A binder for this site has to cover exposed hydrophobic side chains while coping with the charged ones around them. The target, a putative quinol monooxygenase from Phaeobacter, presents a helical face and the edge of a strand, where leucine, methionine and phenylalanine lie close to several glutamates. Every structure and outcome here is computed: a prediction judges each variant, and no assay is involved.

Target: MQEAIIVTIKPIRETREAIISMLKEMIRKTQDFPGCLTARFLDSQDRKELVIFQVWDSSEALEAYLTWRAERGDFMQINDYIEEEQVFRTYSVLV

Starting binder: QDDDVVNRIRLENGKVEITGSDYTIEIDVDDDDDDDESLERLGEEFQEIFKEYGIREMRMKITGKGASPRMLIKLIALALRALLRNQ

Modelled complex:
Amino acid sequence: MQEAIIVTIKPIRETREAIISMLKEMIRKTQDFPGCLTARFLDSQDRKELVIFQVWDSSEALEAYLTWRAERGDFMQINDYIEEEQVFRTYSVLV
Amino acid sequence: QDDDVVNRIRLENGKVEITGSDYTIEIDVDDDDDDDESLERLGEEFQEIFKEYGIREMRMKITGKGASPRMLIKLIALALRALLRNQ
């Protein structure tokens, strides 16, 4: 069953462009990871929130990807650029 | 409070803190417990907690001064895995 994940980040104002640049490169590489169907990187209208939206062909593929990302230390690196928590929500795809 | 349905995992000083609208769970983690069997037991503990409290989202703020970066990385991976398997 296809699985979606939404990650929400509130960037520190002073380093907003740095984390945007870093995440753009990461998401571009995510698009080529096995099982990734879609990976998009979104900005809110008030520019205070960044959203990562991804769809995967299975929960196993998403788990493999997130494990790989975590074990590289990428979530720790992102933590230096945010004001609050990174928020992870997952969904089963219905259509 | 605007977090009635929001669950939070906080990594701090070798502890993993899981919070929600009506609970706080804190797991003490020893930096020396990084062998495969110890990590498997921690992963099972996370999965049991995520299931028992119905944790459906993870808020992750890493503040683990004093904890080894290697251990924090593994805790993050275990917590994300538990979140995905609780769906």

In the starting model, the binder's fourth strand pairs with a target strand, with backbone hydrogen bonds from binder M58 and M60 to target F88 and Q86. The binder's second helix lies across the target surface running from L62 to M76. Each step changes the binder and is compared with the reference, the top-ranked design up to that point.

## Step 1: strand and helix together

I62->D, L80->V, R81->Q and L84->I are together predicted to be neutral. Binder D62 keeps the backbone hydrogen bond to target N79 but loses contact with target M76. In the helix, V80 trades target F75 for L66, I84 gives up target E63 and L66, and Q81 replaces a salt bridge with hydrogen bonds to target T67 and the E63 backbone. Gains and losses may cancel. The starting design remains the reference.

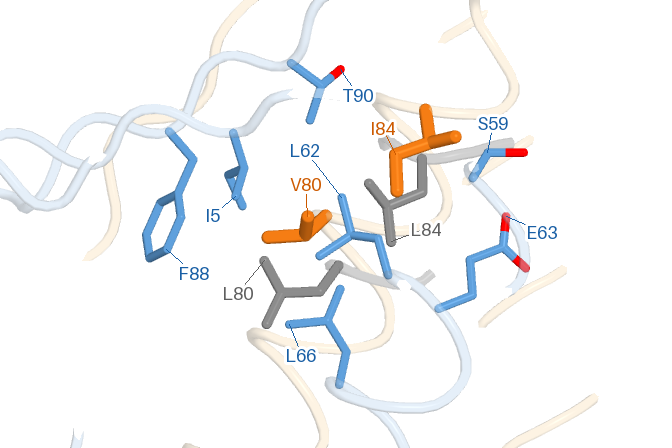
L84->I and L80->V near target L62, L66 and F88, with old side chains in gray, new ones in orange and target residues in blue. In every panel, a dashed line is a polar contact in that particular model; the discussion ignores those that don't recur across predictions.

## Step 2: three aromatics and an alanine

The combination R56->A, M58->W, I73->Y and L83->Y ranks far worse. The model finds no reliable placement for this binder, so there are no new contacts to read. Binder M58 originally rests against target F88, and I73 against target E71, G73 and M76. Large rings might crowd these spots, but no single change can be blamed.

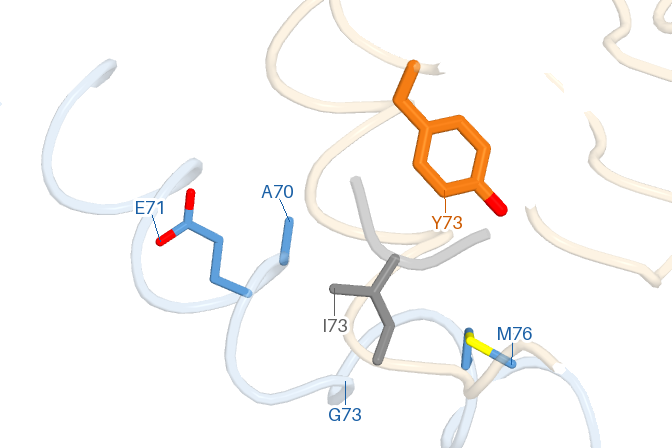
I73->Y, laid onto the earlier pose, with target E71, G73 and M76.

## Step 3: exchanging charged and nonpolar groups

E57->W, K61->I, L72->K and L80->F are predicted to destabilize the complex severely, leaving its geometry uncertain. The set removes the salt bridge from binder E57 to target R89, puts a charge where L72 meets target M76, and enlarges the side chain facing target F75 and F88. Any of these could contribute.

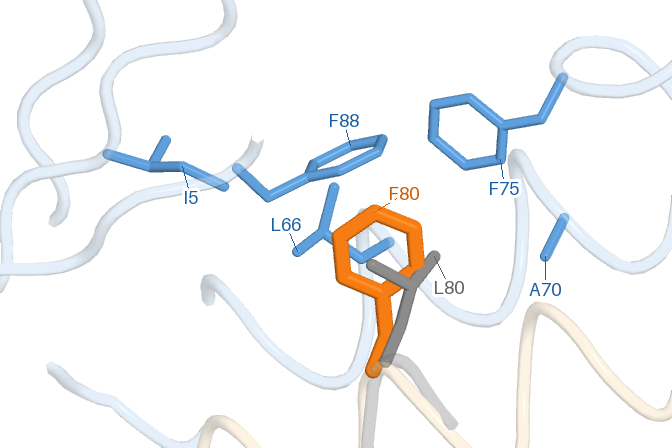
L80->F, superimposed on the earlier pose, beside target L66, F75 and F88.

## Step 4: charges and a proline

With R56->Y, E57->P, K61->E and R81->Q, the design comes out far behind in the prediction. No dependable pose emerges. The reference's salt bridges to target R89 from binder E57 and to target E63 from binder R81 are no longer possible, and E61 would bring an acid up to target E85. Proline may also distort the approach to the pairing strand.

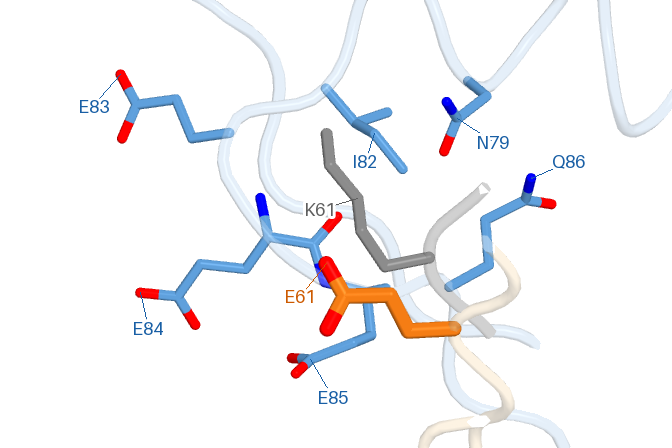
K61->E, placed on the earlier pose, near target N79, E84 and E85.

## Step 5: tryptophan at 80

L80->W alone is predicted to be strongly deleterious. Binder L80 sits against target F75 and F88, whereas the tryptophan variant cannot be placed with confidence. Aromatic neighbors do not guarantee room for another ring, and the likely explanation is that the indole is too large for this space.

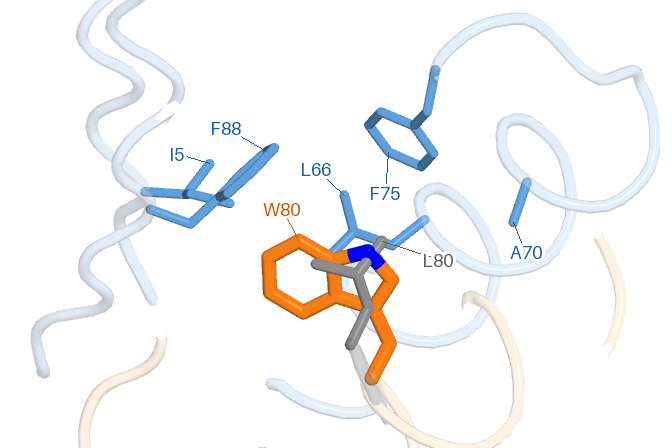
L80->W with target L66, A70, F75 and F88.

## Step 6: glutamines on the strand

R59->Q, K61->Q, I76->V and L80->M leave the ranking about level. The binder adopts a different pose, however. Its Q59 leaves target E85 and V87, Q61 moves to target R89, V76 meets target L66 and F88, and M80 shifts to target S59, L62 and E63. Because the whole arrangement moves, this says little about fit in the original site. The reference stays.

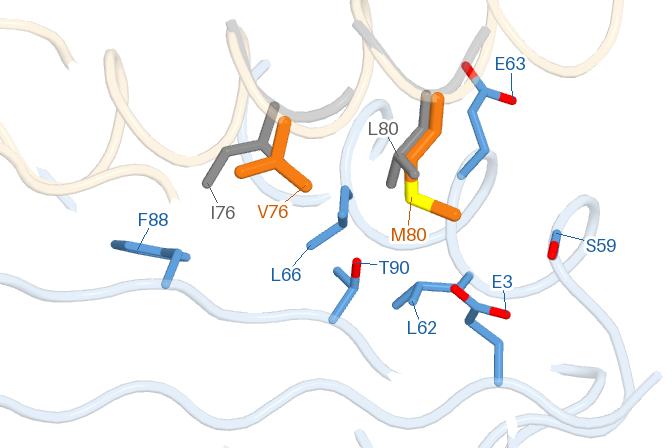
L80->M and I76->V near target L62, L66 and F88, with the old binder laid onto the new pose.

## Step 7: an isomer at 73

I73->L ranks worse. Binder I73 touches target E71, G73 and M76, while the leucine variant has no trustworthy pose. The two residues are similar in size and hydrophobicity, so the position of the branch may matter, though the contacts cannot confirm it.

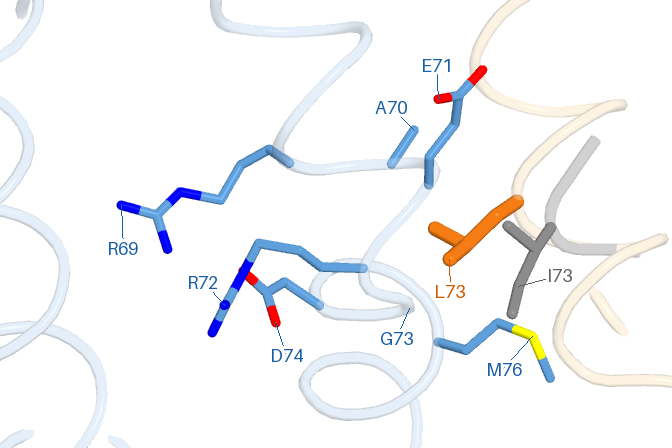
I73->L, overlaid on the earlier pose, with target E71, G73 and M76.

## Step 8: the strand methionines

M58->S, M60->F, P69->A and L83->E are predicted to be highly deleterious as a group. The model cannot settle on a complex. In the reference, both binder methionines lie against target F88, and M60 also reaches target F75. Shrinking one and stiffening the other could spoil that fit, and E83 adds a charge nearby.

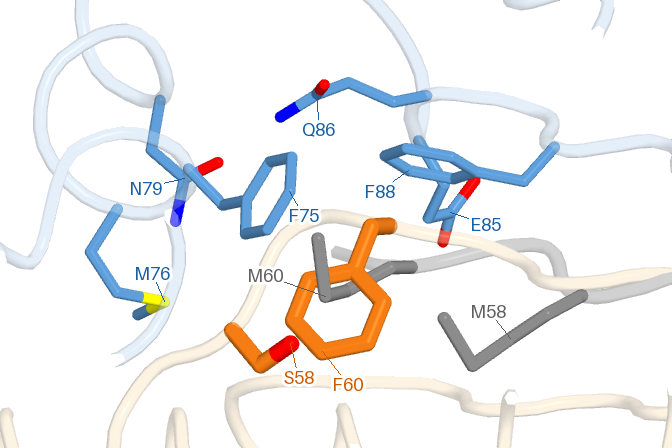
M60->F and M58->S with target F75, Q86 and F88.

## Step 9: charge reversal at 59

R59->E comes out behind in the prediction. Binder R59 lies against target E85 and V87, close to the like charge of target R89, so an acid might seem a good match. Yet the variant lacks a convincing pose. One plausible reading is that glutamate merely exchanges repulsion from target R89 for repulsion from target E85.

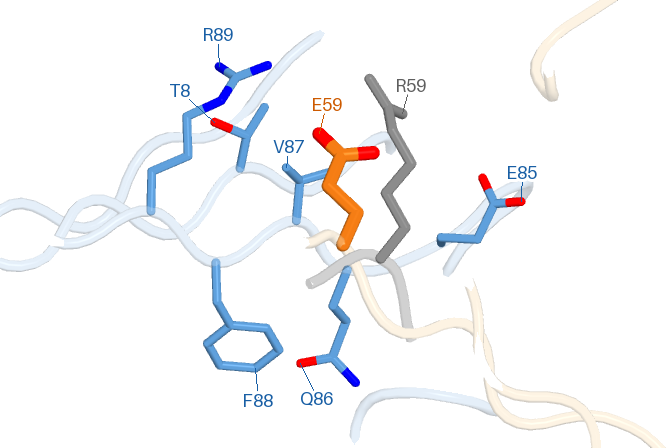
R59->E, set on the earlier pose, among target E85, V87 and R89.

## Step 10: lysine at 81

R81->K is predicted to be beneficial. Binder R81 forms a salt bridge with target E63. Lysine loses that bridge but lies along both target E63 and T67, while binder M60 slips away from target F75. The slimmer chain may suit this helical surface better, and this particular salt bridge appears dispensable. The K81 design becomes the reference.

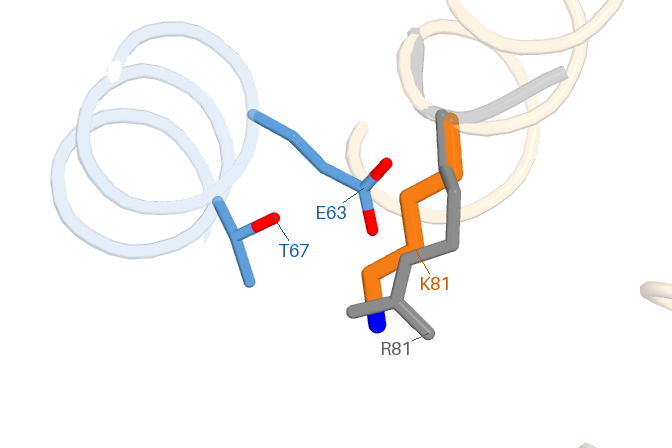
R81->K beside target E63 and T67.

## Step 11: lysine at 73

I73->K is predicted to stabilize the complex. Binder K73 keeps the isoleucine's contacts with target E71, G73 and M76 and adds target R72. Elsewhere, binder M60 regains target F75 and I76 reaches target A70. An unbranched chain can plausibly follow the surface while holding its charge near target E71, although no salt bridge appears between them. K73 is carried forward.

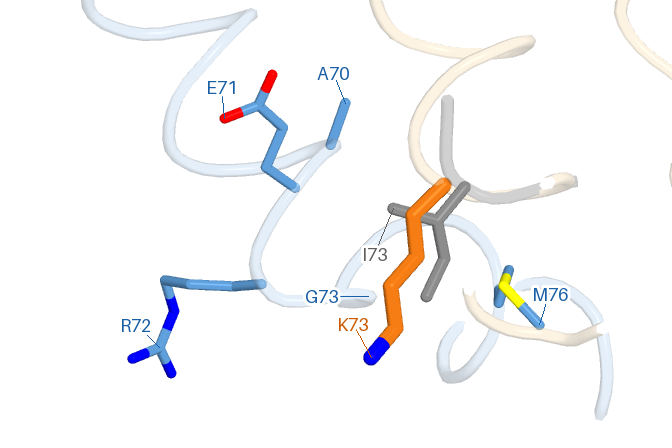
I73->K with target E71, R72, G73 and M76.

## Step 12: two arginines, a serine and a valine

Taken together, T19->S, K61->R, K81->R and L84->V are neutral in the prediction. Binder R61 gains a hydrogen bond to the target E84 backbone, R81 restores the bridge to target E63, and V84 contacts target S59 and L62. S19 stays off the interface. Since R81 reverses an earlier gain, it may mask a benefit from the others. The reference is unchanged.

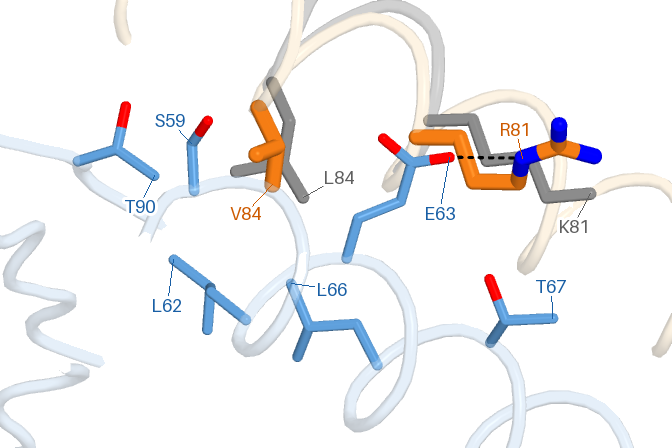
L84->V and K81->R near target S59, L62, E63 and T67.

## Step 13: histidine and arginine on the strand

D4->G, R59->H, K61->R and A79->L come out ahead in the prediction. Binder H59 keeps contact with target E85 and V87 without placing a full positive charge beside target R89. R61 donates hydrogen bonds to the target backbone at N79, I82 and E84. G4 and L79 make no lasting contact, so the strand changes are the likelier cause, though neither is isolated. All four enter the reference.

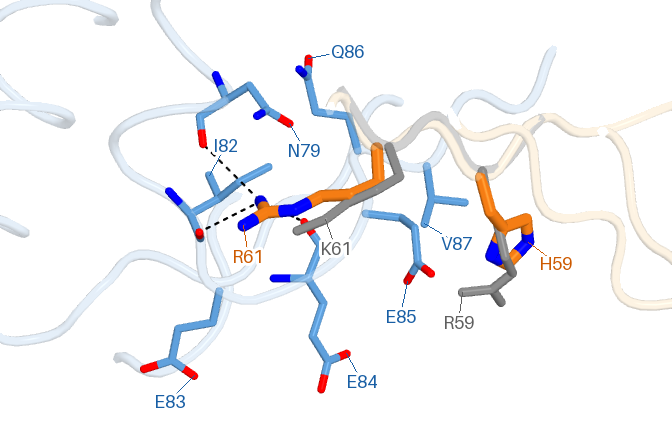
R59->H and K61->R with target N79, I82, E84, E85 and V87.

## Step 14: shorter side chains

R10->K, E57->A, I62->V and L83->A rank much worse. Binder A57 cannot form the salt bridge to target R89, V62 loses its nonpolar contacts with target M76 and N79, and A83 no longer reaches target F88. K10 lies outside the interface. The losses are spread across the site and may add up.

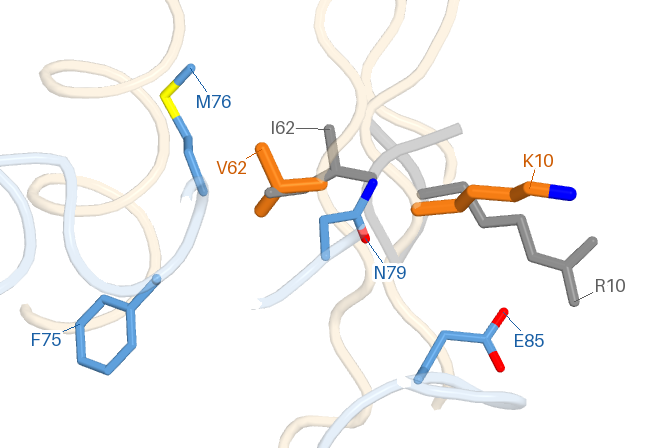
I62->V and R10->K, shown with target F75, M76, N79 and E85.

## Step 15: arginine at 83

L83->R is predicted to destabilize the complex greatly. In the reference, binder L83 now rests on target F88, but arginine only grazes target T90. A new hydrogen bond from binder Q87 to target E3 does not compensate. This single change suggests that position 83 needs a nonpolar group able to cover the phenyl ring.

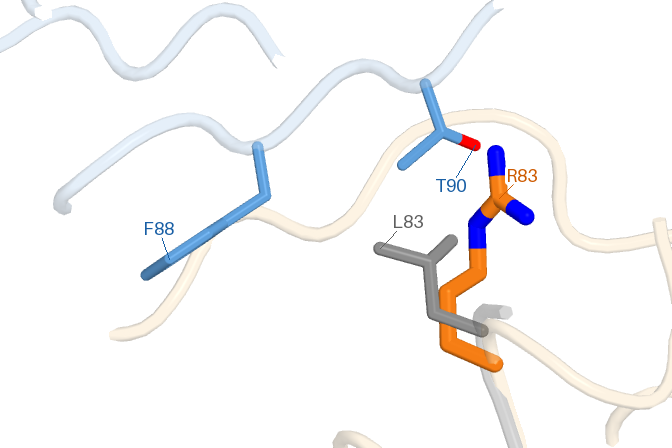
L83->R beside target F88 and T90.

## Step 16: the helix end and the loops

The variant with D2->N, A67->L, L84->V and Q87->R ranks better. Binder V84 gives up target E63, L66 and T90, keeps L62 and adds S59. R87 loses the glutamine's hydrogen bond to target T90, and N2 and L67 have no steady partners. Meanwhile, binder A77 reaches target T67 and L83 reaches target T90. Both contacts also accompany V84 in step 12, hinting that valine lets the helix settle differently, although its share of the gain is unknown. This design becomes the reference.

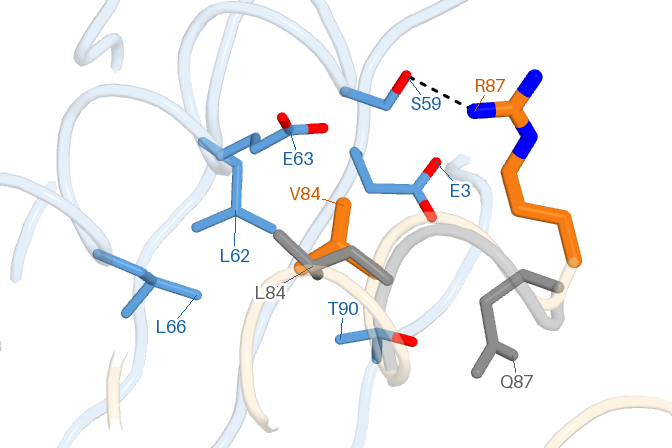
L84->V and Q87->R with target E3, S59, L62 and T90.

## Step 17: glycine and tyrosine in the helix

R8->I, M58->L, K73->G and L80->Y fall far behind in the prediction. Binder L58 preserves the strand pairing, but I8 loses the salt bridge to target E85, and G73 surrenders most of the lysine's contact. Y80 trades target F75 for A70. Glycine may also weaken the helix, and these effects cannot be separated.

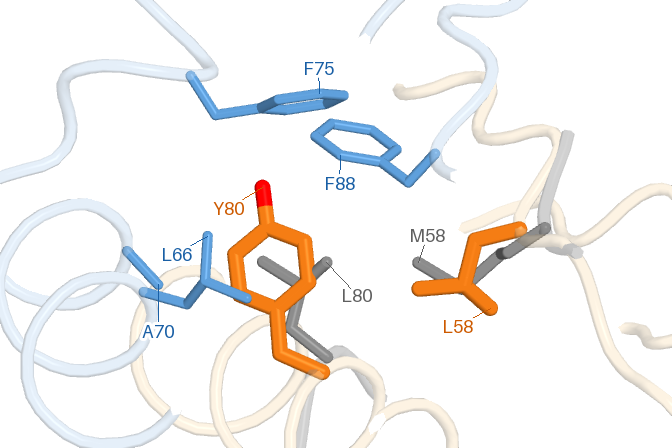
L80->Y and M58->L near target L66, A70, F75 and F88.

## Step 18: a hydroxyl at 77

A77->S makes no clear difference to the ranking. Binder A77 touches target T67, whereas serine only brushes target T67, A70 and E71. Either small residue seems acceptable, and the reference keeps alanine.

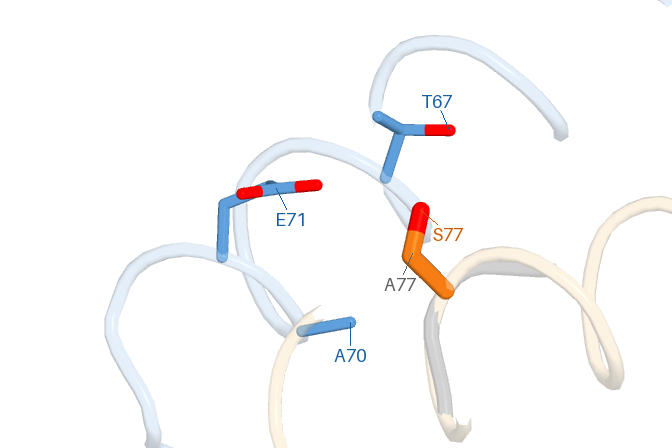
A77->S with target T67, A70 and E71.

## Step 19: an acid at 5

V5->E is predicted to be neutral. Neither side chain at this binder loop position makes a persistent contact with the target, which fits the outcome. Valine is retained.

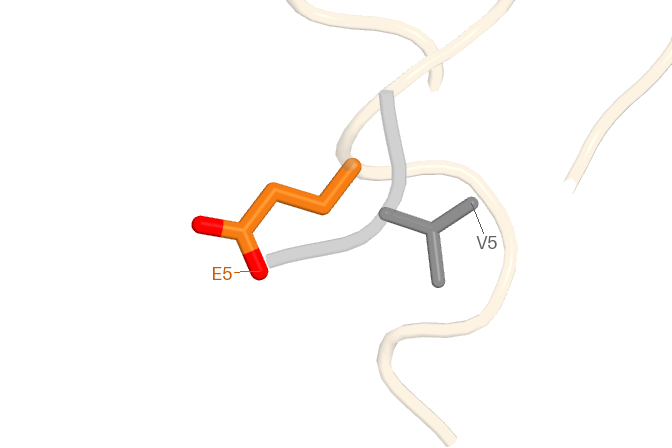
V5->E, with no target residue close enough to be drawn.

## What this target asks of a binder

The best design overall comes from step 16. It ranks far above the start, and its interface is predicted with confidence. It carries D2->N, D4->G, R59->H, K61->R, A67->L, I73->K, A79->L, R81->K, L84->V and Q87->R.

Final binder: QNDGVVNRIRLENGKVEITGSDYTIEIDVDDDDDDDESLERLGEEFQEIFKEYGIREMHMRITGKGLSPRMLKKLIALLLKALVRNR

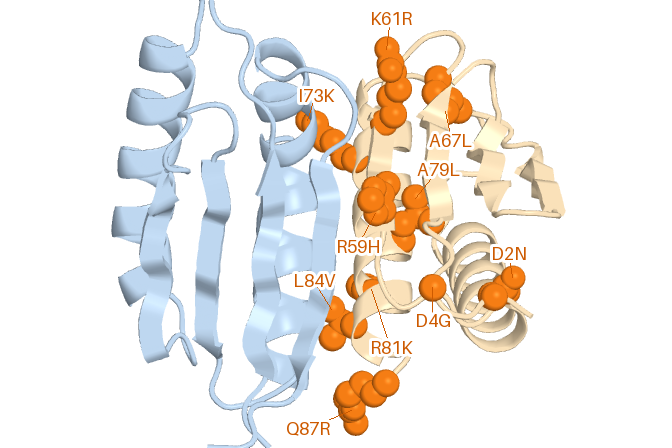
The final complex, with the target in pale blue, the binder in pale orange and side chains that differ from the start as orange spheres.

The predictions favor a paired strand beside a hydrophobic center of moderate bulk. Binder M58 and M60 hydrogen-bond to the target strand and join L80 and L83 around target F88. Binder I62, L72 and I76 extend the nonpolar cover over target F75 and M76, and V84 meets target L62.

At the rim, the predictions favor lysine at binder positions 73 and 81, each supported by a single change. H59 and R61 have support only as part of a group, and the backbone bonds of R61 are not firm features of the final model. That model has salt bridges from binder R8, K74 and R85 to target E85, E71 and E63, respectively, and from binder E57 to target R89.

The clearest things to avoid in the binder are tryptophan at 80, arginine at 83, glutamate at 59 and leucine at 73. Every variant with an aromatic ring at 80 ranks far worse, so the predictions favor an aliphatic side chain there, even though it faces two of the target's phenylalanines.